Biochemist: The target is a reactive intermediate/imine deaminase from Actinomycetes, with this sequence: MISLETFGRTIAPPVNPYSHAARRGRILAVAGQVGIDPRTEEMVPGGADAQAERALLNMQAVLTEADASFEDVIMMRIYLADLADFAAVNKVYTQFFREPFPARTTVGVQLPGDLLVELDALAVLGV

The starting minibinder is: SLRLPKRLARSAYEALVQAVADSGNPNLKVEEFTAKGRPFAIIFLVDDDGRITEPPHRVEPDD

This is the structural model for those sequences.
Amino acid sequence: MISLETFGRTIAPPVNPYSHAARRGRILAVAGQVGIDPRTEEMVPGGADAQAERALLNMQAVLTEADASFEDVIMMRIYLADLADFAAVNKVYTQFFREPFPARTTVGVQLPGDLLVELDALAVLGV
Amino acid sequence: SLRLPKRLARSAYEALVQAVADSGNPNLKVEEFTAKGRPFAIIFLVDDDGRITEPPHRVEPDD
Repeated sequence: MISLETFGRTIAPPVNPYSHAARRGRILAVAGQVGIDPRTEEMVPGGADAQAERALLNMQAVLTEADASFEDVIMMRIYLADLADFAAVNKVYTQFFREPFPARTTVGVQLPGDLLVELDALAVLGV
Repeated sequence: SLRLPKRLARSAYEALVQAVADSGNPNLKVEEFTAKGRPFAIIFLVDDDGRITEPPHRVEPDD
């Protein structure tokens, strides 16, 4: 049985029973990342685009900790408090990804507190 | 756009992070992290409105 390795020491530890990322073998799952600055532990100002940018920076730090990058990601999920923010968040997303793009699903959902956006990822690590 | 190596000798890594931090360039940002006792940095460019303009660069020591 391949042991579960966990990550997320680069950002504030969760206060609930989960890890920011977990890996078994070549499969890495990154839990939903949000627009909270890991150094101040405060939500960034500036709306959904600012929150998405911070969330993706946080995701990059977690991926890097796991010896991975956005190039290893095969599936992205975007959760929006308001689907009217889709275009603004999508513009930010294009600053972090280049072709070929991973698979992606975007949905509108209720998010806790003042969160406007959350993103998670599934990655497969290569050789 | 920036062209940075992903891995550097430890001393070159430290010099790069310090040079970015000391640059005084408001469009050039660095965030340093530590995991498993080893550092790495994410270095990125922002426009005058503070928005990221290209994929951020990860850099880490090769030791």

Structural biologist: All the structures and binding effects we discuss are computed predictions rather than measurements.

Biochemist: What happens in the first trial, with F44Y and E60R in the binder?

Structural biologist: The pair is predicted to make little difference, so the starting design remains our template, the best design so far. On strand 2, tyrosine rests against target L57 just as phenylalanine does. Loop residue E60 lies near the like-charged target D67, whereas arginine forms a salt bridge with it and hydrogen-bonds to the backbone of target T64. These attractive contacts bring no evident net gain.

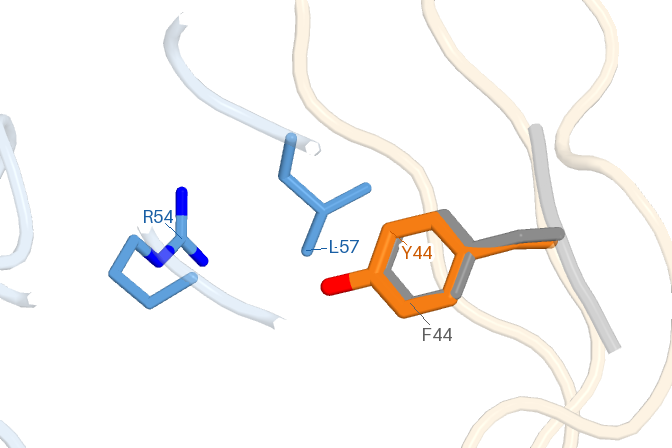
F44Y beside target R54 and L57, with the old side chain gray, the new one orange and target residues blue. Dashes in these pictures mark polar contacts in a single prediction; the description keeps to bonds found in a majority of the models.

Biochemist: And E32I?

Structural biologist: That is expected to hurt. Binder E32, on strand 1, makes a backbone hydrogen bond to target R39, and the variant has no reliable placement on the target. Isoleucine can make backbone bonds too, so the contacts leave the loss unexplained.

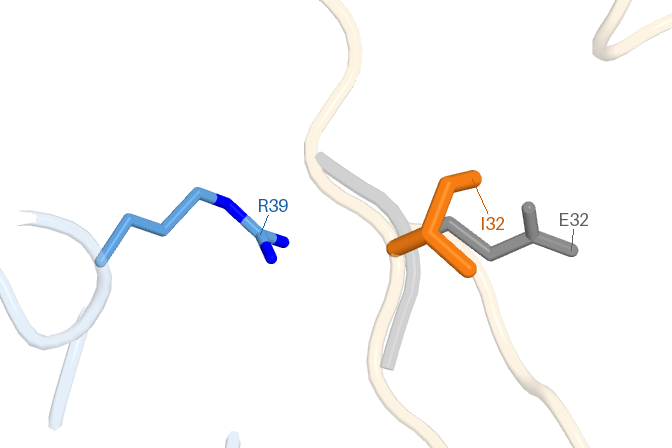
E32I, laid onto the earlier design's pose, near target R39.

Biochemist: What about F33I with P55V?

Structural biologist: Together they are predicted to destabilize the complex greatly. In the template, F33 on strand 1 lies against target T10 and A61, and loop residue P55 against target R98. With both rings replaced, no convincing binding mode emerges, and this trial can't apportion the blame.

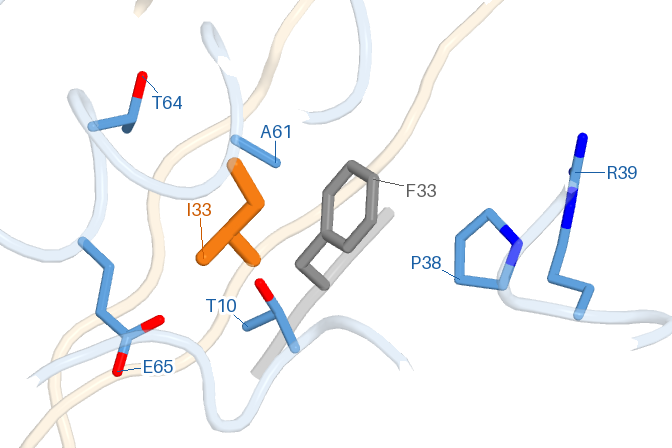
F33I with target T10, A61, T64 and E65.

Biochemist: How does R58S fare?

Structural biologist: It is expected to help a great deal, and becomes the template. On strand 3, arginine touches target T64 and hydrogen-bonds to the backbone of target A68. Serine still touches T64, but now hydrogen-bonds to both it and Q60 on the target helix. Binder R7 also gains a salt bridge with target D67. A short polar side chain probably fits this helix more closely, at less cost in lost flexibility.

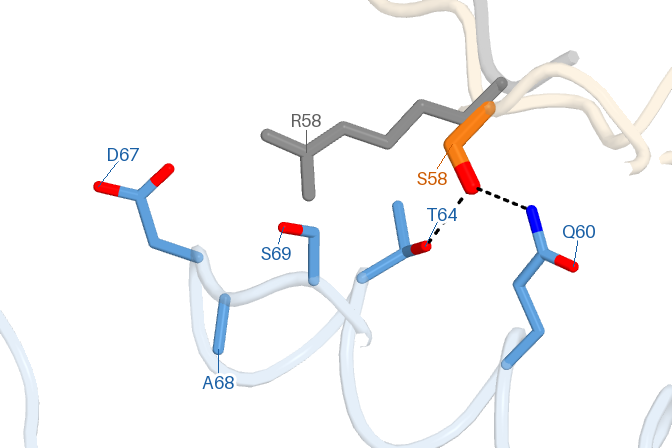
R58S among target Q60, T64, D67 and A68.

Biochemist: What does P56G do to that template?

Structural biologist: It is predicted to destabilize the complex severely. This loop proline nestles against target L57, Q60 and F96, and its backbone hydrogen-bonds to Q60. The glycine variant has no dependable pose. Losing the ring plausibly removes nonpolar packing and loosens the loop.

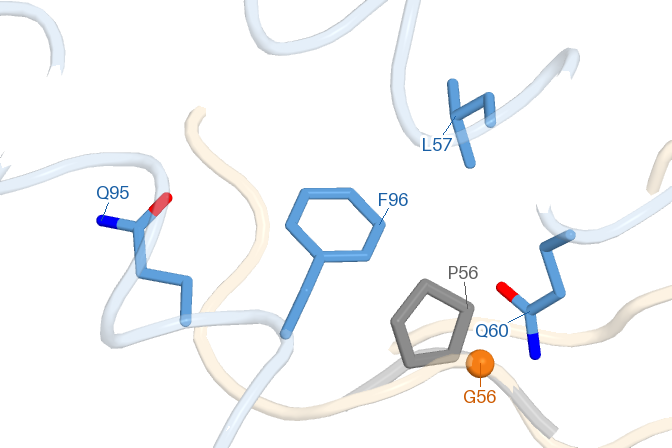
P56G with target L57, Q60 and F96.

Biochemist: Next is I42T.

Structural biologist: The substitution is expected to hurt. Isoleucine on strand 2 presses against target Q60 and A61, while threonine only grazes target L57 and Q60. Being smaller and more polar, it probably covers this stretch of helix poorly.

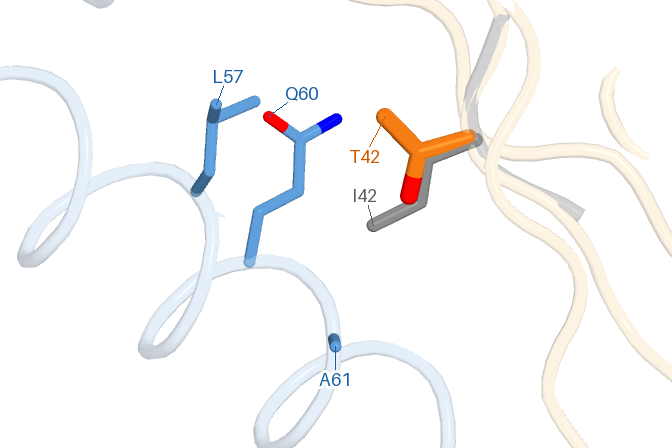
I42T facing target L57, Q60 and A61.

Biochemist: And I42L at the same position?

Structural biologist: Predicted stability is essentially unchanged, and the template keeps isoleucine. Leucine preserves the packing against target Q60 and A61 and adds L57, although binder R51 loses contact with target A50. Nonpolar bulk seems to matter more here than where the side chain branches.

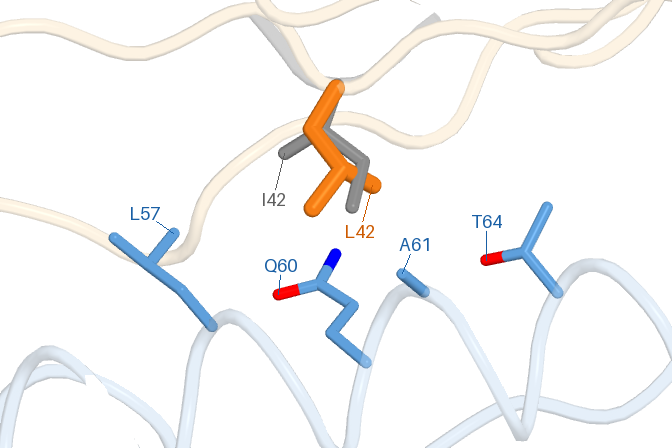
I42L beside target L57, Q60 and A61.

Biochemist: What does P55V do by itself?

Structural biologist: It is predicted to destabilize the complex. In the current template, proline sits against target Q95 and R98. Valine touches target F96 and R98 and forms a backbone-to-backbone hydrogen bond with Q95. That bond evidently doesn't compensate, perhaps because proline's rigidity helps shape the loop.

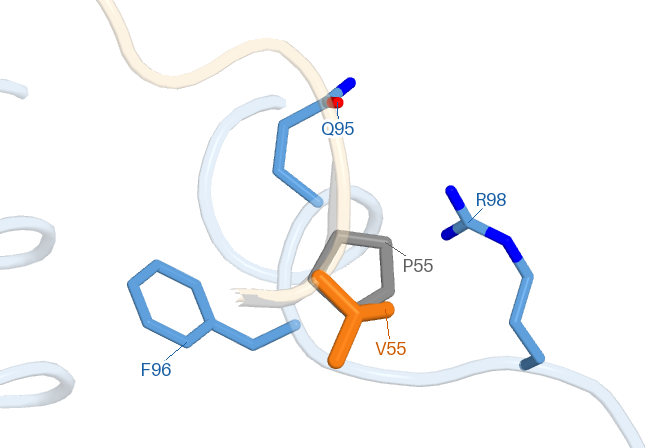
P55V with target Q95, F96 and R98.

Biochemist: How about P56L?

Structural biologist: Expect it to hurt badly. Proline's snug contacts with target L57, Q60 and F96 give way to an uncertain pose. Leucine offers plenty of nonpolar surface, so taken with glycine, this suggests the site needs proline's particular shape or backbone constraint.

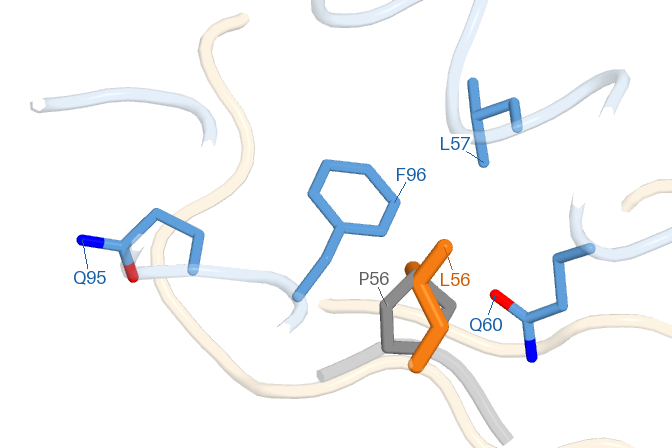
P56L beside target L57, Q60 and F96.

Biochemist: Suppose R51N is combined with P56Y.

Structural biologist: The prediction is a strongly destabilized complex, with no trustworthy placement. In the template, loop residue R51 forms a salt bridge with target D49 and touches A50. Asparagine removes that charge, while tyrosine replaces the proline lying against target L57, Q60 and F96. The result fits the earlier losses at position 56, though either substitution could contribute.

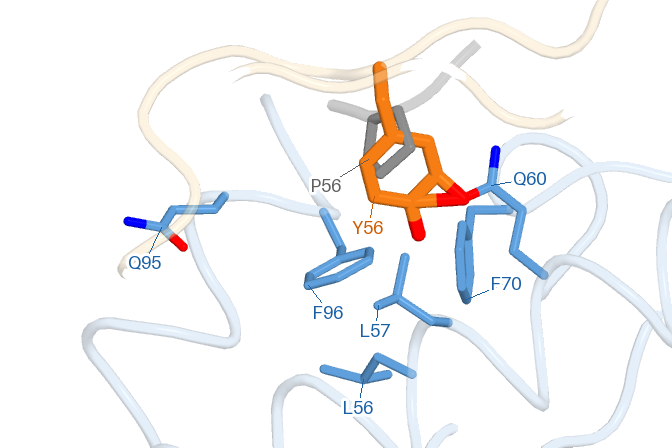
P56Y among target L57, Q60, Q95 and F96.

Biochemist: What is the outcome for I42S?

Structural biologist: It is expected to hurt sharply. Where isoleucine covers target Q60 and A61, serine leaves the binder without a well-defined pose. Leucine is tolerated, threonine costs something and serine costs much more, which points to a need for nonpolar bulk.

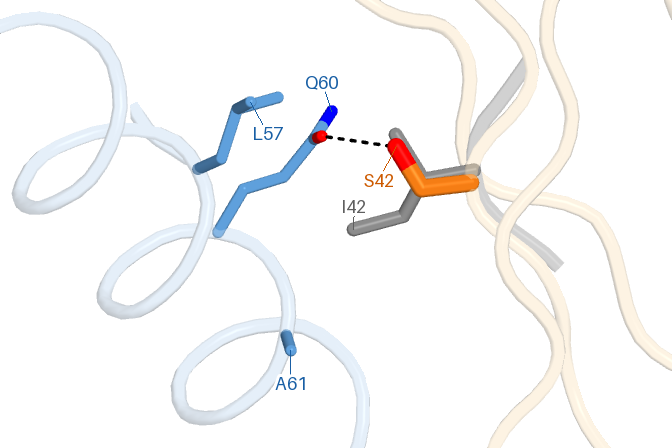
I42S near target L57, Q60 and A61.

Biochemist: And E54Q?

Structural biologist: This one is predicted to destabilize the complex. Glutamate and glutamine in this binder loop both merely brush target Q95 and R98, so direct contacts don't explain it. Losing a longer-range attraction to the positive R98 is one possibility.

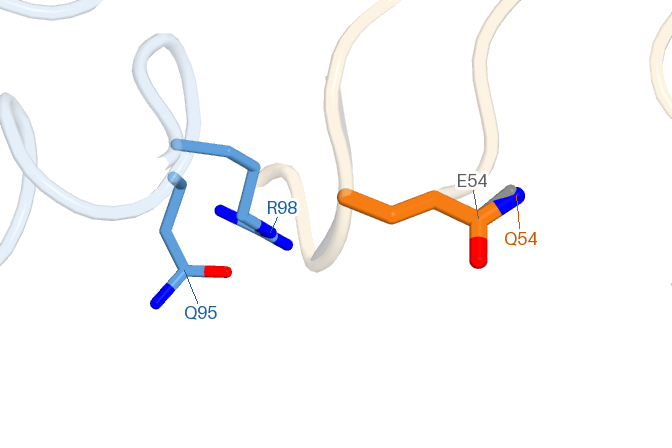
E54Q near target Q95 and R98.

Biochemist: What follows from F33P?

Structural biologist: It is expected to hurt. Phenylalanine contacts target A61 in this template, whereas proline contacts target T10. Binder A35 loses its packing against target E65, and binder K36 its salt bridge with target E5. In exchange, binder R38 hydrogen-bonds to the backbone of target T64 and E65, and binder E60 touches T64. Proline suits strands poorly, so the reshuffling may reflect a distorted strand 1.

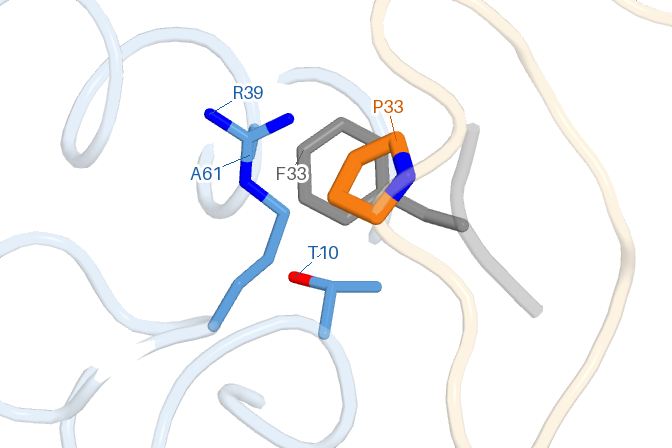
F33P with target T10, R39 and A61.

Biochemist: Now take K36E with I42Y.

Structural biologist: They are predicted to destabilize the complex heavily, and the pose becomes uncertain. Glutamate reverses the charge of the loop lysine that pairs with target E5. Tyrosine may be too large for isoleucine's place against target Q60 and A61. Either could be responsible.

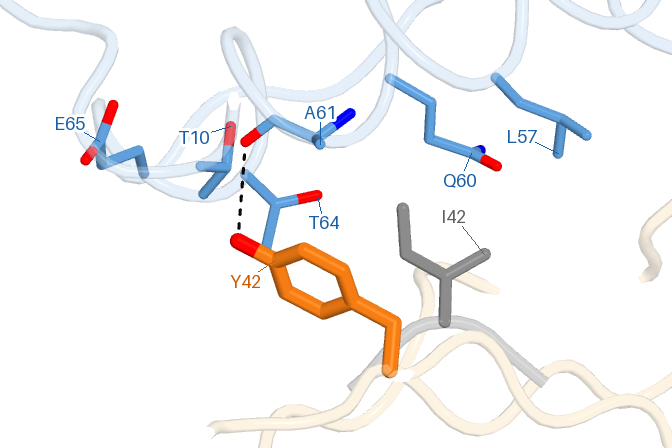
I42Y among target L57, Q60, A61 and T64.

Biochemist: What about R51N with H57L?

Structural biologist: The combination is expected to hurt. Asparagine gives up arginine's salt bridge with target D49 and its contact with A50, and only skims target E53. On strand 3, histidine and leucine alike hardly reach target Q60. The missing salt bridge is a plausible cause, but neither substitution is tried alone.

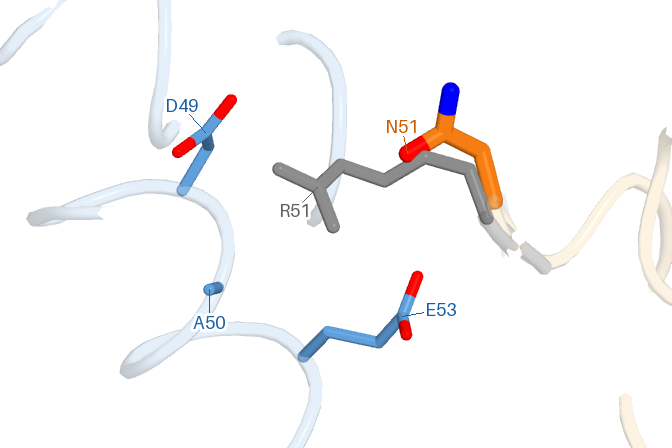
R51N near target D49, A50 and E53.

Biochemist: And A21K with K36R?

Structural biologist: This pair is predicted to stabilize the complex, and both substitutions enter the template. Position 21, on the binder's helix, makes no steady target contact as alanine or lysine. At position 36, lysine's salt bridge with target E5 gives way to an arginine near the like-charged target R9. The contacts don't explain the gain, and neither substitution can be credited separately.

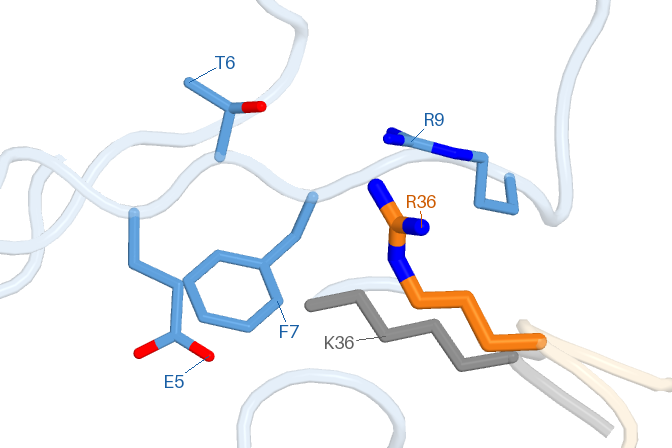
K36R beside target E5 and R9.

Biochemist: Which design is best overall?

Structural biologist: The one carrying A21K, K36R and R58S, predicted to form a far more stable complex than the start, with a confidently modelled interface. Its sequence is: SLRLPKRLARSAYEALVQAVKDSGNPNLKVEEFTARGRPFAIIFLVDDDGRITEPPHSVEPDD

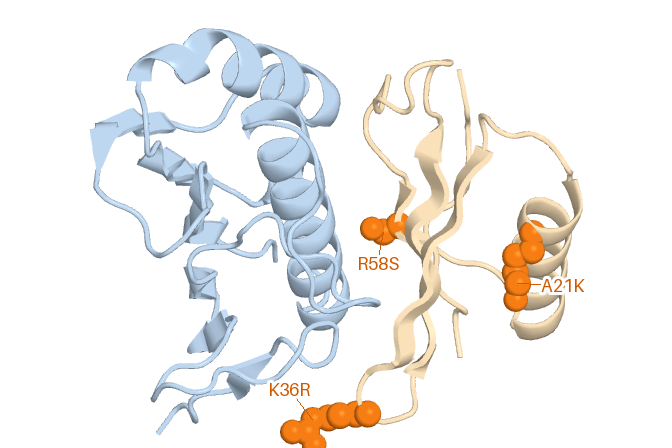
The whole final complex, with the target pale blue, the binder pale orange and side chains that differ from the start as orange spheres.

Biochemist: So what does this target want from a binder?

Structural biologist: The predictions favor nonpolar cover along the target helix bearing L57, Q60, A61 and T64, supplied by binder F33, F40, I42 and F44. Position 42 suits isoleucine or leucine. Binder I52, P55 and P56 extend that cover to target F96, and both prolines are preferred, especially P56. At position 58, a small serine that hydrogen-bonds to target Q60 and T64 is strongly favored over arginine.

Around this core, binder R7 pairs with target D67, binder E31 with target R39 and R54, and binder R51 with target D49, though none of these bridges is tested in isolation. The predictions favor keeping binder E32 and E54, and avoiding small polar residues at 42, proline at 33 and replacements for the proline at 56.